Student: What is the target, and where does the binder sit?

Tutor: It is a bacterial acetyltransferase. The binder, a nanobody, covers a site made mostly of loops. Every structure and outcome here is a computed prediction, with no affinity measured.

Student: The target sequence is: MATVLIEKRATVSQGAHLCAGTHDINDPTHPLVTRPISIGQSAWIAAEAFVGPGVTIARSTVVGARAVVFRDTEEFGVYTGNPAKLVKHRDRASAESTDG

The starting nanobody is: QVQLQESGGGLVQPGGSLRLSCAASGSISNIYMEGWYRQAPGKQRELVAAIFDGYLKYYADSVKGRFTISRDNAKNTVYLQMNSLKPEDTAVYYCTAILRYDSDNYWGQGTQVTVSS

Computed backbone of the complex, before any changes:
Amino acid sequence: MATVLIEKRATVSQGAHLCAGTHDINDPTHPLVTRPISIGQSAWIAAEAFVGPGVTIARSTVVGARAVVFRDTEEFGVYTGNPAKLVKHRDRASAESTDG
Amino acid sequence: QVQLQESGGGLVQPGGSLRLSCAASGSISNIYMEGWYRQAPGKQRELVAAIFDGYLKYYADSVKGRFTISRDNAKNTVYLQMNSLKPEDTAVYYCTAILRYDSDNYWGQGTQVTVSS
């Protein structure tokens, strides 16, 4: 249905919704319209999170459980809430070692 | 820079219908998302329906087939047609807008929808 790019070691947990689909049901002459989602290297999309069309999840981002993300994220950022907000940055050394 | 004004809430019997309107004014350019959230007492806010880029539509599973989101570009107004309403739909409904190049999210004041017999 839609293009999602998932980079190395990224995790997409159960129930996560990556909303990149094409839903132009009112114009059968307009072909597939996609807003690709990109999930960066070692990013973690927790359970039941939602990522909106065209959003880039930067490397080593954590999207918390049930968080709803409508904007591109910062590397190593931790995002929670609905709509999601940056709440802190991960320690770069720790995050990269666990990516391993 | 964007002001959102909601209308159309009220009291309705189960099985009934309501249409919510969200009129937008101000600097309305580069819209990423227009949508409706709802929050019932004691519950977390949930995304009900959204239009992305003016055409790509999303509906929460709990409202699919009953609710329809649409946009009138001439009036800069987003609608939520709510059919087959259930008591579980009782909540304050908020319209919201997210612009591509603005770090703020914009919200309406909220309109109460009450579904009871």

What meets what?

Tutor: Numbering runs sequentially along each chain, without an antibody scheme. Binder Y32, M33, F52 and I98 gather around target F70, while CDR2 reaches target V33, R35 and P53. CDR3 hydrogen-bonds to target R71, and the framework meets target N82 and P83. Each candidate is built on, and compared with, the incumbent, the best design so far.

Student: What about Y to L at position 55?

Tutor: It outperforms the start in silico and becomes the incumbent. In CDR2, the tyrosine rests against target V33, whereas leucine only grazes V33 and R35. Binder Y58 gains contact with target C19. The ring seems dispensable, though the contacts don't clearly explain the gain.

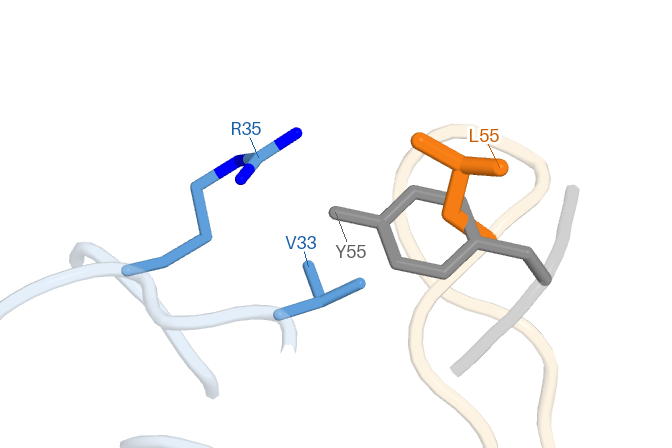
Y to L at position 55 near target V33 and R35, with the old side chain gray, the new orange and target residues blue. Only one of the repeated predictions is pictured each time, with dashes for its possible hydrogen bonds; the text goes by what most predictions agree on, which may be fewer bonds.

Student: Next come F to S at position 52, L to K at 55, K to R at 57 and L to I at 99.

Tutor: Predicted affinity is far lower, and no reliable binding arrangement emerges. Binder F52 lies against target F50, P53 and F70 in the incumbent, so replacing its ring with a small polar group is a plausible cause, though not an isolated one.

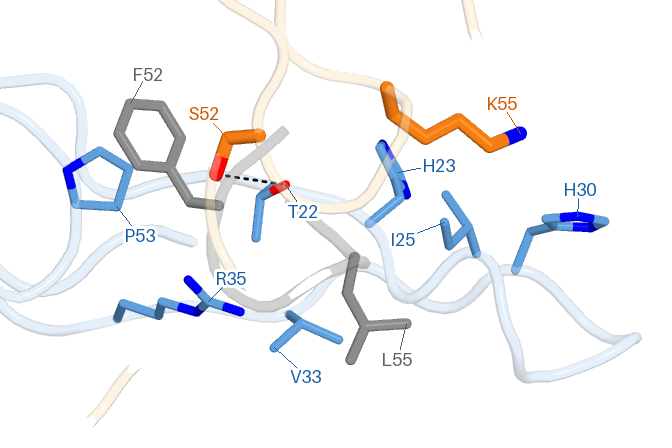
F to S at position 52 and L to K at 55, with target V33, R35 and P53.

Student: And Y to F at position 58, I to V at 98, D to G at 104 and N to G at 105?

Tutor: This candidate underperforms in silico. Binder F58 loses target C19, while V98 still meets target F70. Both CDR3 glycines give up hydrogen bonds to target R71. Other backbone bonds to R71 form, but framework contacts with target N82 and P83 thin out. Glycine may leave the loop too flexible.

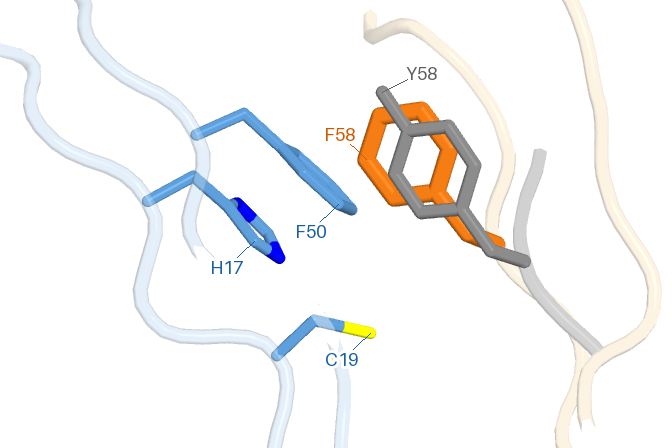
Y to F at position 58, with target H17, C19 and F50.

Student: How about I to F at position 98 with S to F at 103?

Tutor: Predicted affinity falls. Binder F98 keeps target F70 and adds P83, but F103, like serine, merely brushes target R71. Binder N105 loses its hydrogen bond to R71, while L99 gains one through its backbone. The extra bulk may shift CDR3.

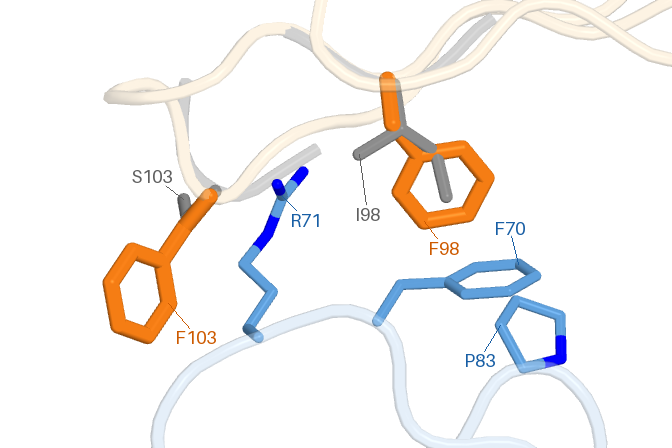
I to F at position 98 and S to F at 103, with target F70, R71 and P83.

Student: What follows from L to I at position 56 and N to D at 105?

Tutor: Predicted affinity is higher, and both swaps enter the incumbent. Isoleucine, branched nearer the backbone, keeps leucine's contacts with target G21, T22, V33 and P53 and adds T34 and R35. Aspartate replaces a hydrogen bond to target R71 with salt bridges to the positively charged R71 and K85. Either swap could account for the gain.

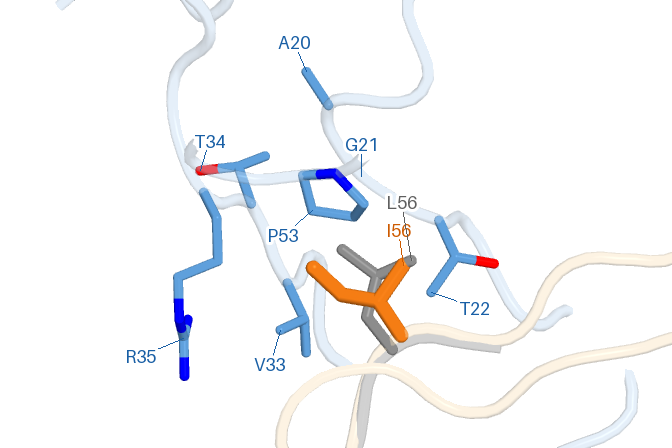
L to I at position 56, with target G21, V33, T34, R35 and P53.

Student: And Y to H at position 58 alone?

Tutor: It is about level in silico, so the incumbent stays. Histidine keeps the tyrosine's contact with target F50 but loses C19, suggesting that C19 contributes little.

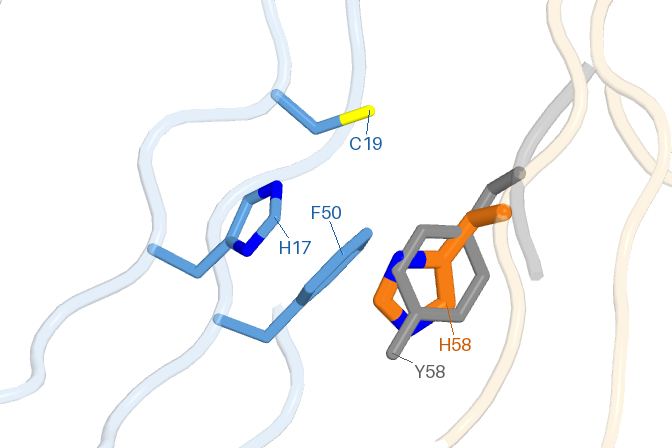
Y to H at position 58, with target H17, C19 and F50.

Student: Consider N to S at position 30, L to Y at 55, I to L at 56 and S to R at 103.

Tutor: The combination underperforms in silico. Binder position 30 has no lasting contact either way, Y55 still meets target V33, and 103 stays peripheral. Leucine at 56 retains only target G21 and P53, and that smaller footprint may be the cost.

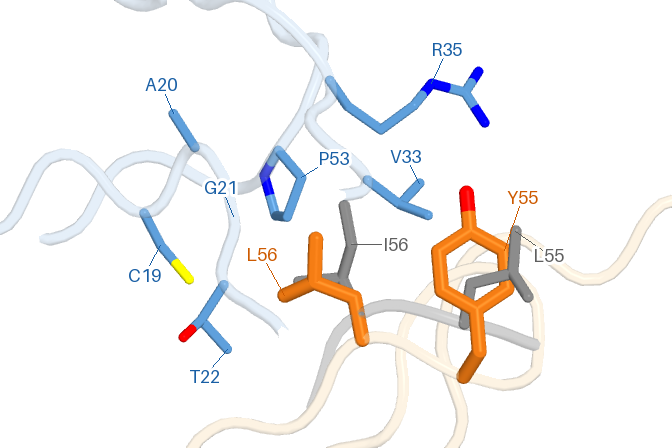
I to L at position 56 and L to Y at 55, with target G21, V33, R35 and P53.

Student: What about I to L at position 56, Y to F at 58, S to R at 103 and D to P at 104?

Tutor: Lower predicted affinity is the result. Binder L56 loses target T34 and R35, while F58 adds target H17 and R103 stays marginal. Proline, which restricts the backbone and lacks an amide hydrogen, drops position 104's backbone bond to target R71. New backbone bonds elsewhere apparently don't compensate.

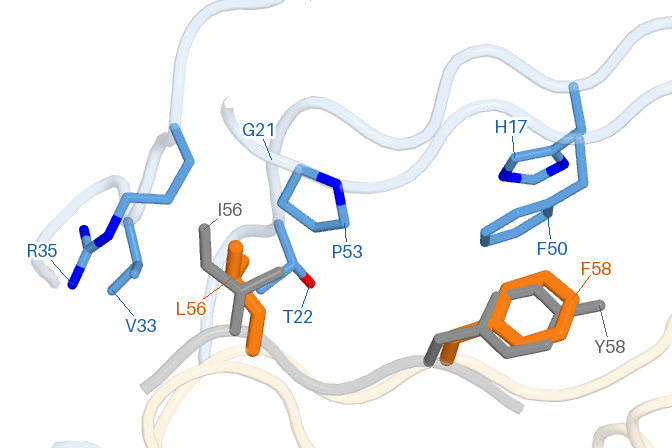
I to L at position 56 and Y to F at 58, with target H17, R35, F50 and P53.

Student: Then I to L at position 31, Y to H at 58, Y to G at 101 and S to K at 103?

Tutor: This outperforms the incumbent in silico, and all four swaps carry forward. Binder positions 31 and 101 make no lasting target contact before or after, and 103 still only skims target R71 and K85. Binder H58 keeps target F50 and loses C19, a swap that is neutral alone. The contacts don't explain this gain.

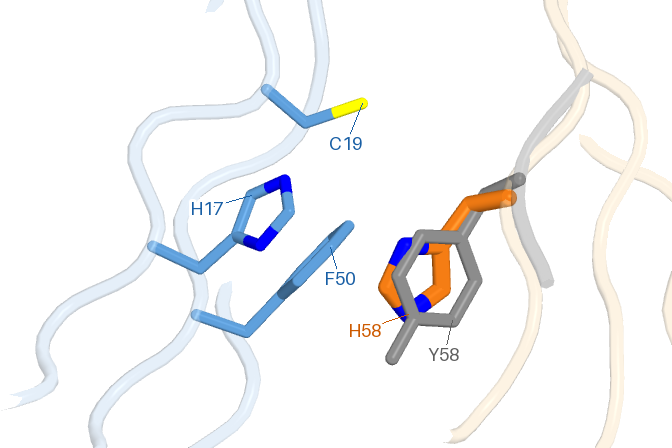
Y to H at position 58, with target H17, C19 and F50.

Student: How do D to N at position 53 and K to P at 103 fare?

Tutor: Predicted affinity drops. Asparagine resembles aspartate in shape but is uncharged, so the salt bridge to target R35 dwindles to a faint contact. That is a likely cause, although proline, as peripheral as the lysine, could also strain CDR3.

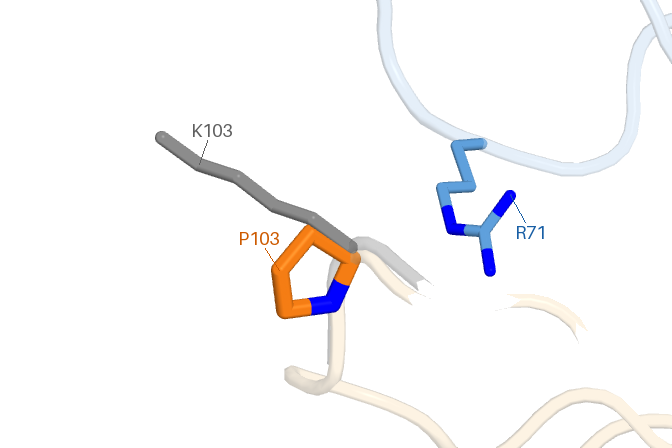
K to P at position 103, with target R71.

Student: And L to Y at position 55, I to L at 56, H to Y at 58 and K to S at 103?

Tutor: These reversions underperform in silico. Binder Y55 keeps target V33, Y58 regains target H17 and C19, and S103 changes little. But binder L56 loses target V33, T34 and R35. Each return to leucine there accompanies a decline, though always alongside other swaps.

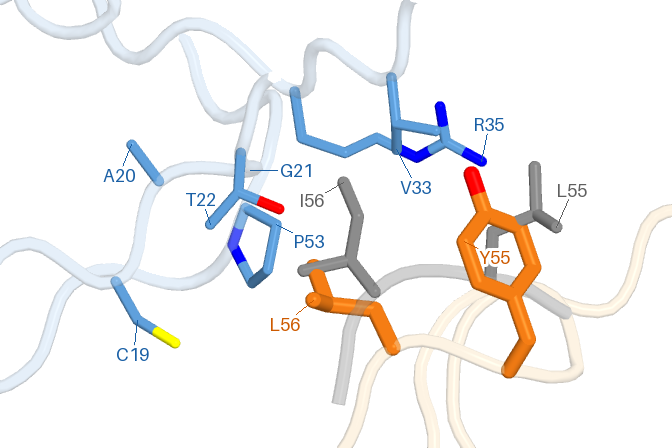
I to L at position 56 and L to Y at 55, with target G21, V33, R35 and P53.

Student: What does D to K at position 105 do?

Tutor: Predicted affinity is far lower. The salt bridges to target R71 and K85 vanish, lysine settles against target P83, and binder R45 loses its hydrogen bond to target N82. This lone swap suggests that the basic patch favors a negative partner and repels a positive one.

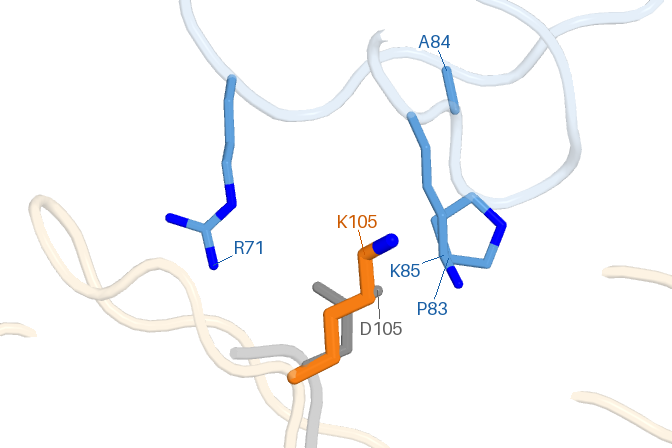
D to K at position 105, with target R71, P83 and K85.

Student: What about I to F at position 56 with D to H at 104?

Tutor: The pair underperforms in silico. Phenylalanine gains target T22 but loses T34 and P53, perhaps fitting less snugly than isoleucine. Histidine gives up the backbone bond to target R71 and removes a negative charge near it. Either could be responsible.

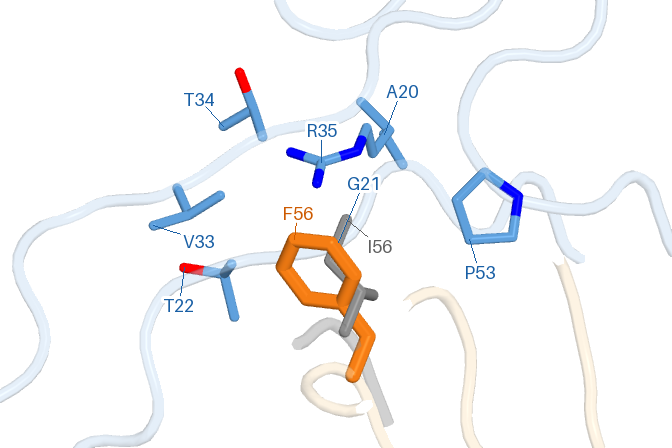
I to F at position 56, with target T22, T34, R35 and P53.

Student: Take Y to H at position 32, D to E at 53, I to T at 98 and D to W at 105.

Tutor: It underperforms by a wide margin in silico. Binder H32 still hydrogen-bonds to target P53's backbone but loses tyrosine's nonpolar contact with P53 and F70. Binder T98 trades nonpolar contact with F70 for a bond to its backbone, and E53 keeps the salt bridge to target R35. Tryptophan meets target F70 and P83 without aspartate's salt bridges. These losses probably add up.

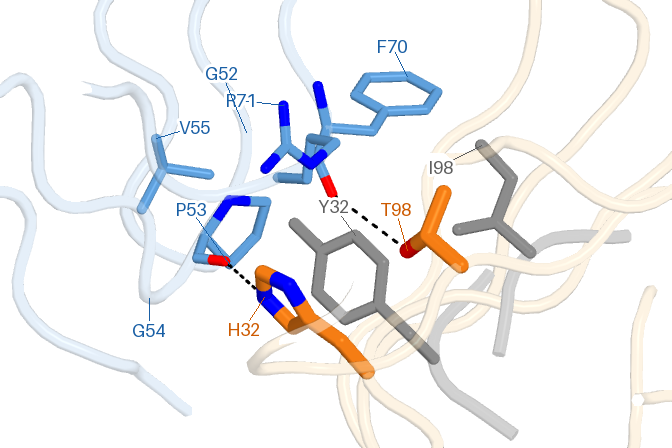
Y to H at position 32 and I to T at 98, with target P53, F70 and R71.

Student: And L to M at position 55 with D to Y at 105?

Tutor: Predicted affinity is lower. Methionine meets target V33 as leucine does. Tyrosine leans against target R71 and P83 but cannot form salt bridges, making the lost charge the likelier cause.

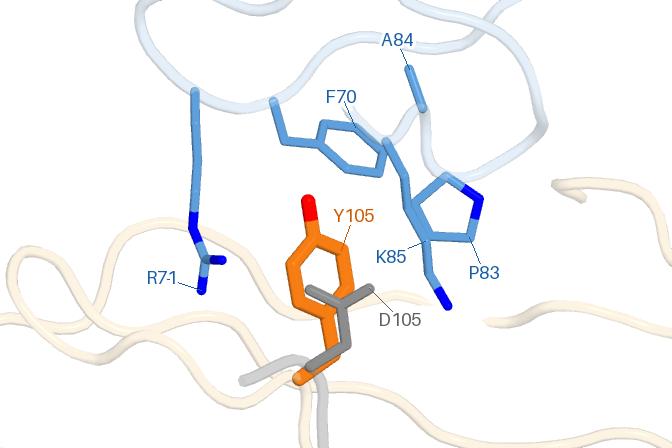
D to Y at position 105, with target R71, P83 and K85.

Student: What happens with Y to R at position 32 and F to G at 52?

Tutor: Predicted affinity falls steeply, with no trustworthy placement of the binder. Both original rings cover target P53 and F70. A charged chain and a glycine presumably cannot replace that nonpolar surface, though their effects aren't separated.

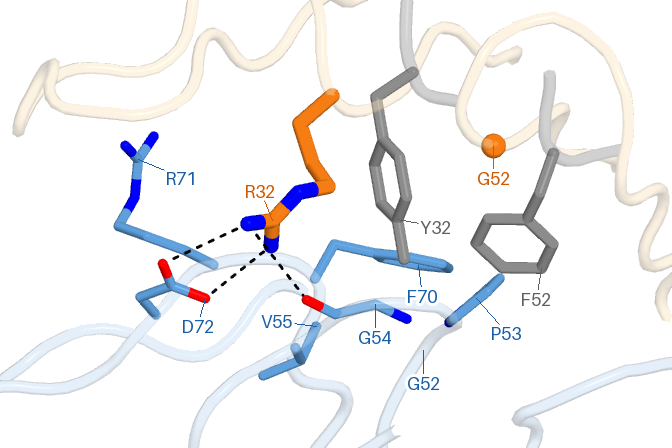
Y to R at position 32 and F to G at 52, with target P53 and F70.

Student: Which design is best overall?

Tutor: The incumbent carrying L31, L55, I56, H58, G101, K103 and D105. It far outperforms the start in silico, and its interface is confidently predicted.

Its sequence is: QVQLQESGGGLVQPGGSLRLSCAASGSISNLYMEGWYRQAPGKQRELVAAIFDGLIKHYADSVKGRFTISRDNAKNTVYLQMNSLKPEDTAVYYCTAILRGDKDDYWGQGTQVTVSS

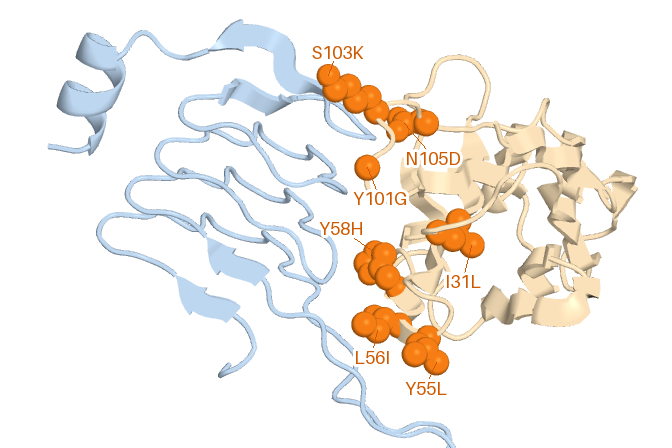
The final complex, with the target pale blue, the binder pale orange and side chains changed from the start as orange spheres.

Student: So what does this target want?

Tutor: The predictions favor aromatic rings at binder positions 32 and 52 and isoleucine at 98, covering the nonpolar patch around target P53 and F70. They favor isoleucine at 56, along target V33 to R35, and leucine over tyrosine at 55. Binder 58 accepts histidine or tyrosine against target F50.

They also favor acidic side chains facing the target's basic ones: binder D53 opposite R35, and D105 opposite R71 and K85, with D104's backbone bonding to R71. Framework Y37, R45 and W107 hold target N82 and P83, though no swap tests them.

The predictions disfavor a positive charge at 105 most clearly. Less certainly, since those swaps come in groups, they argue against losing the rings at 32 and 52, neutralizing 53 or 105, and replacing D104.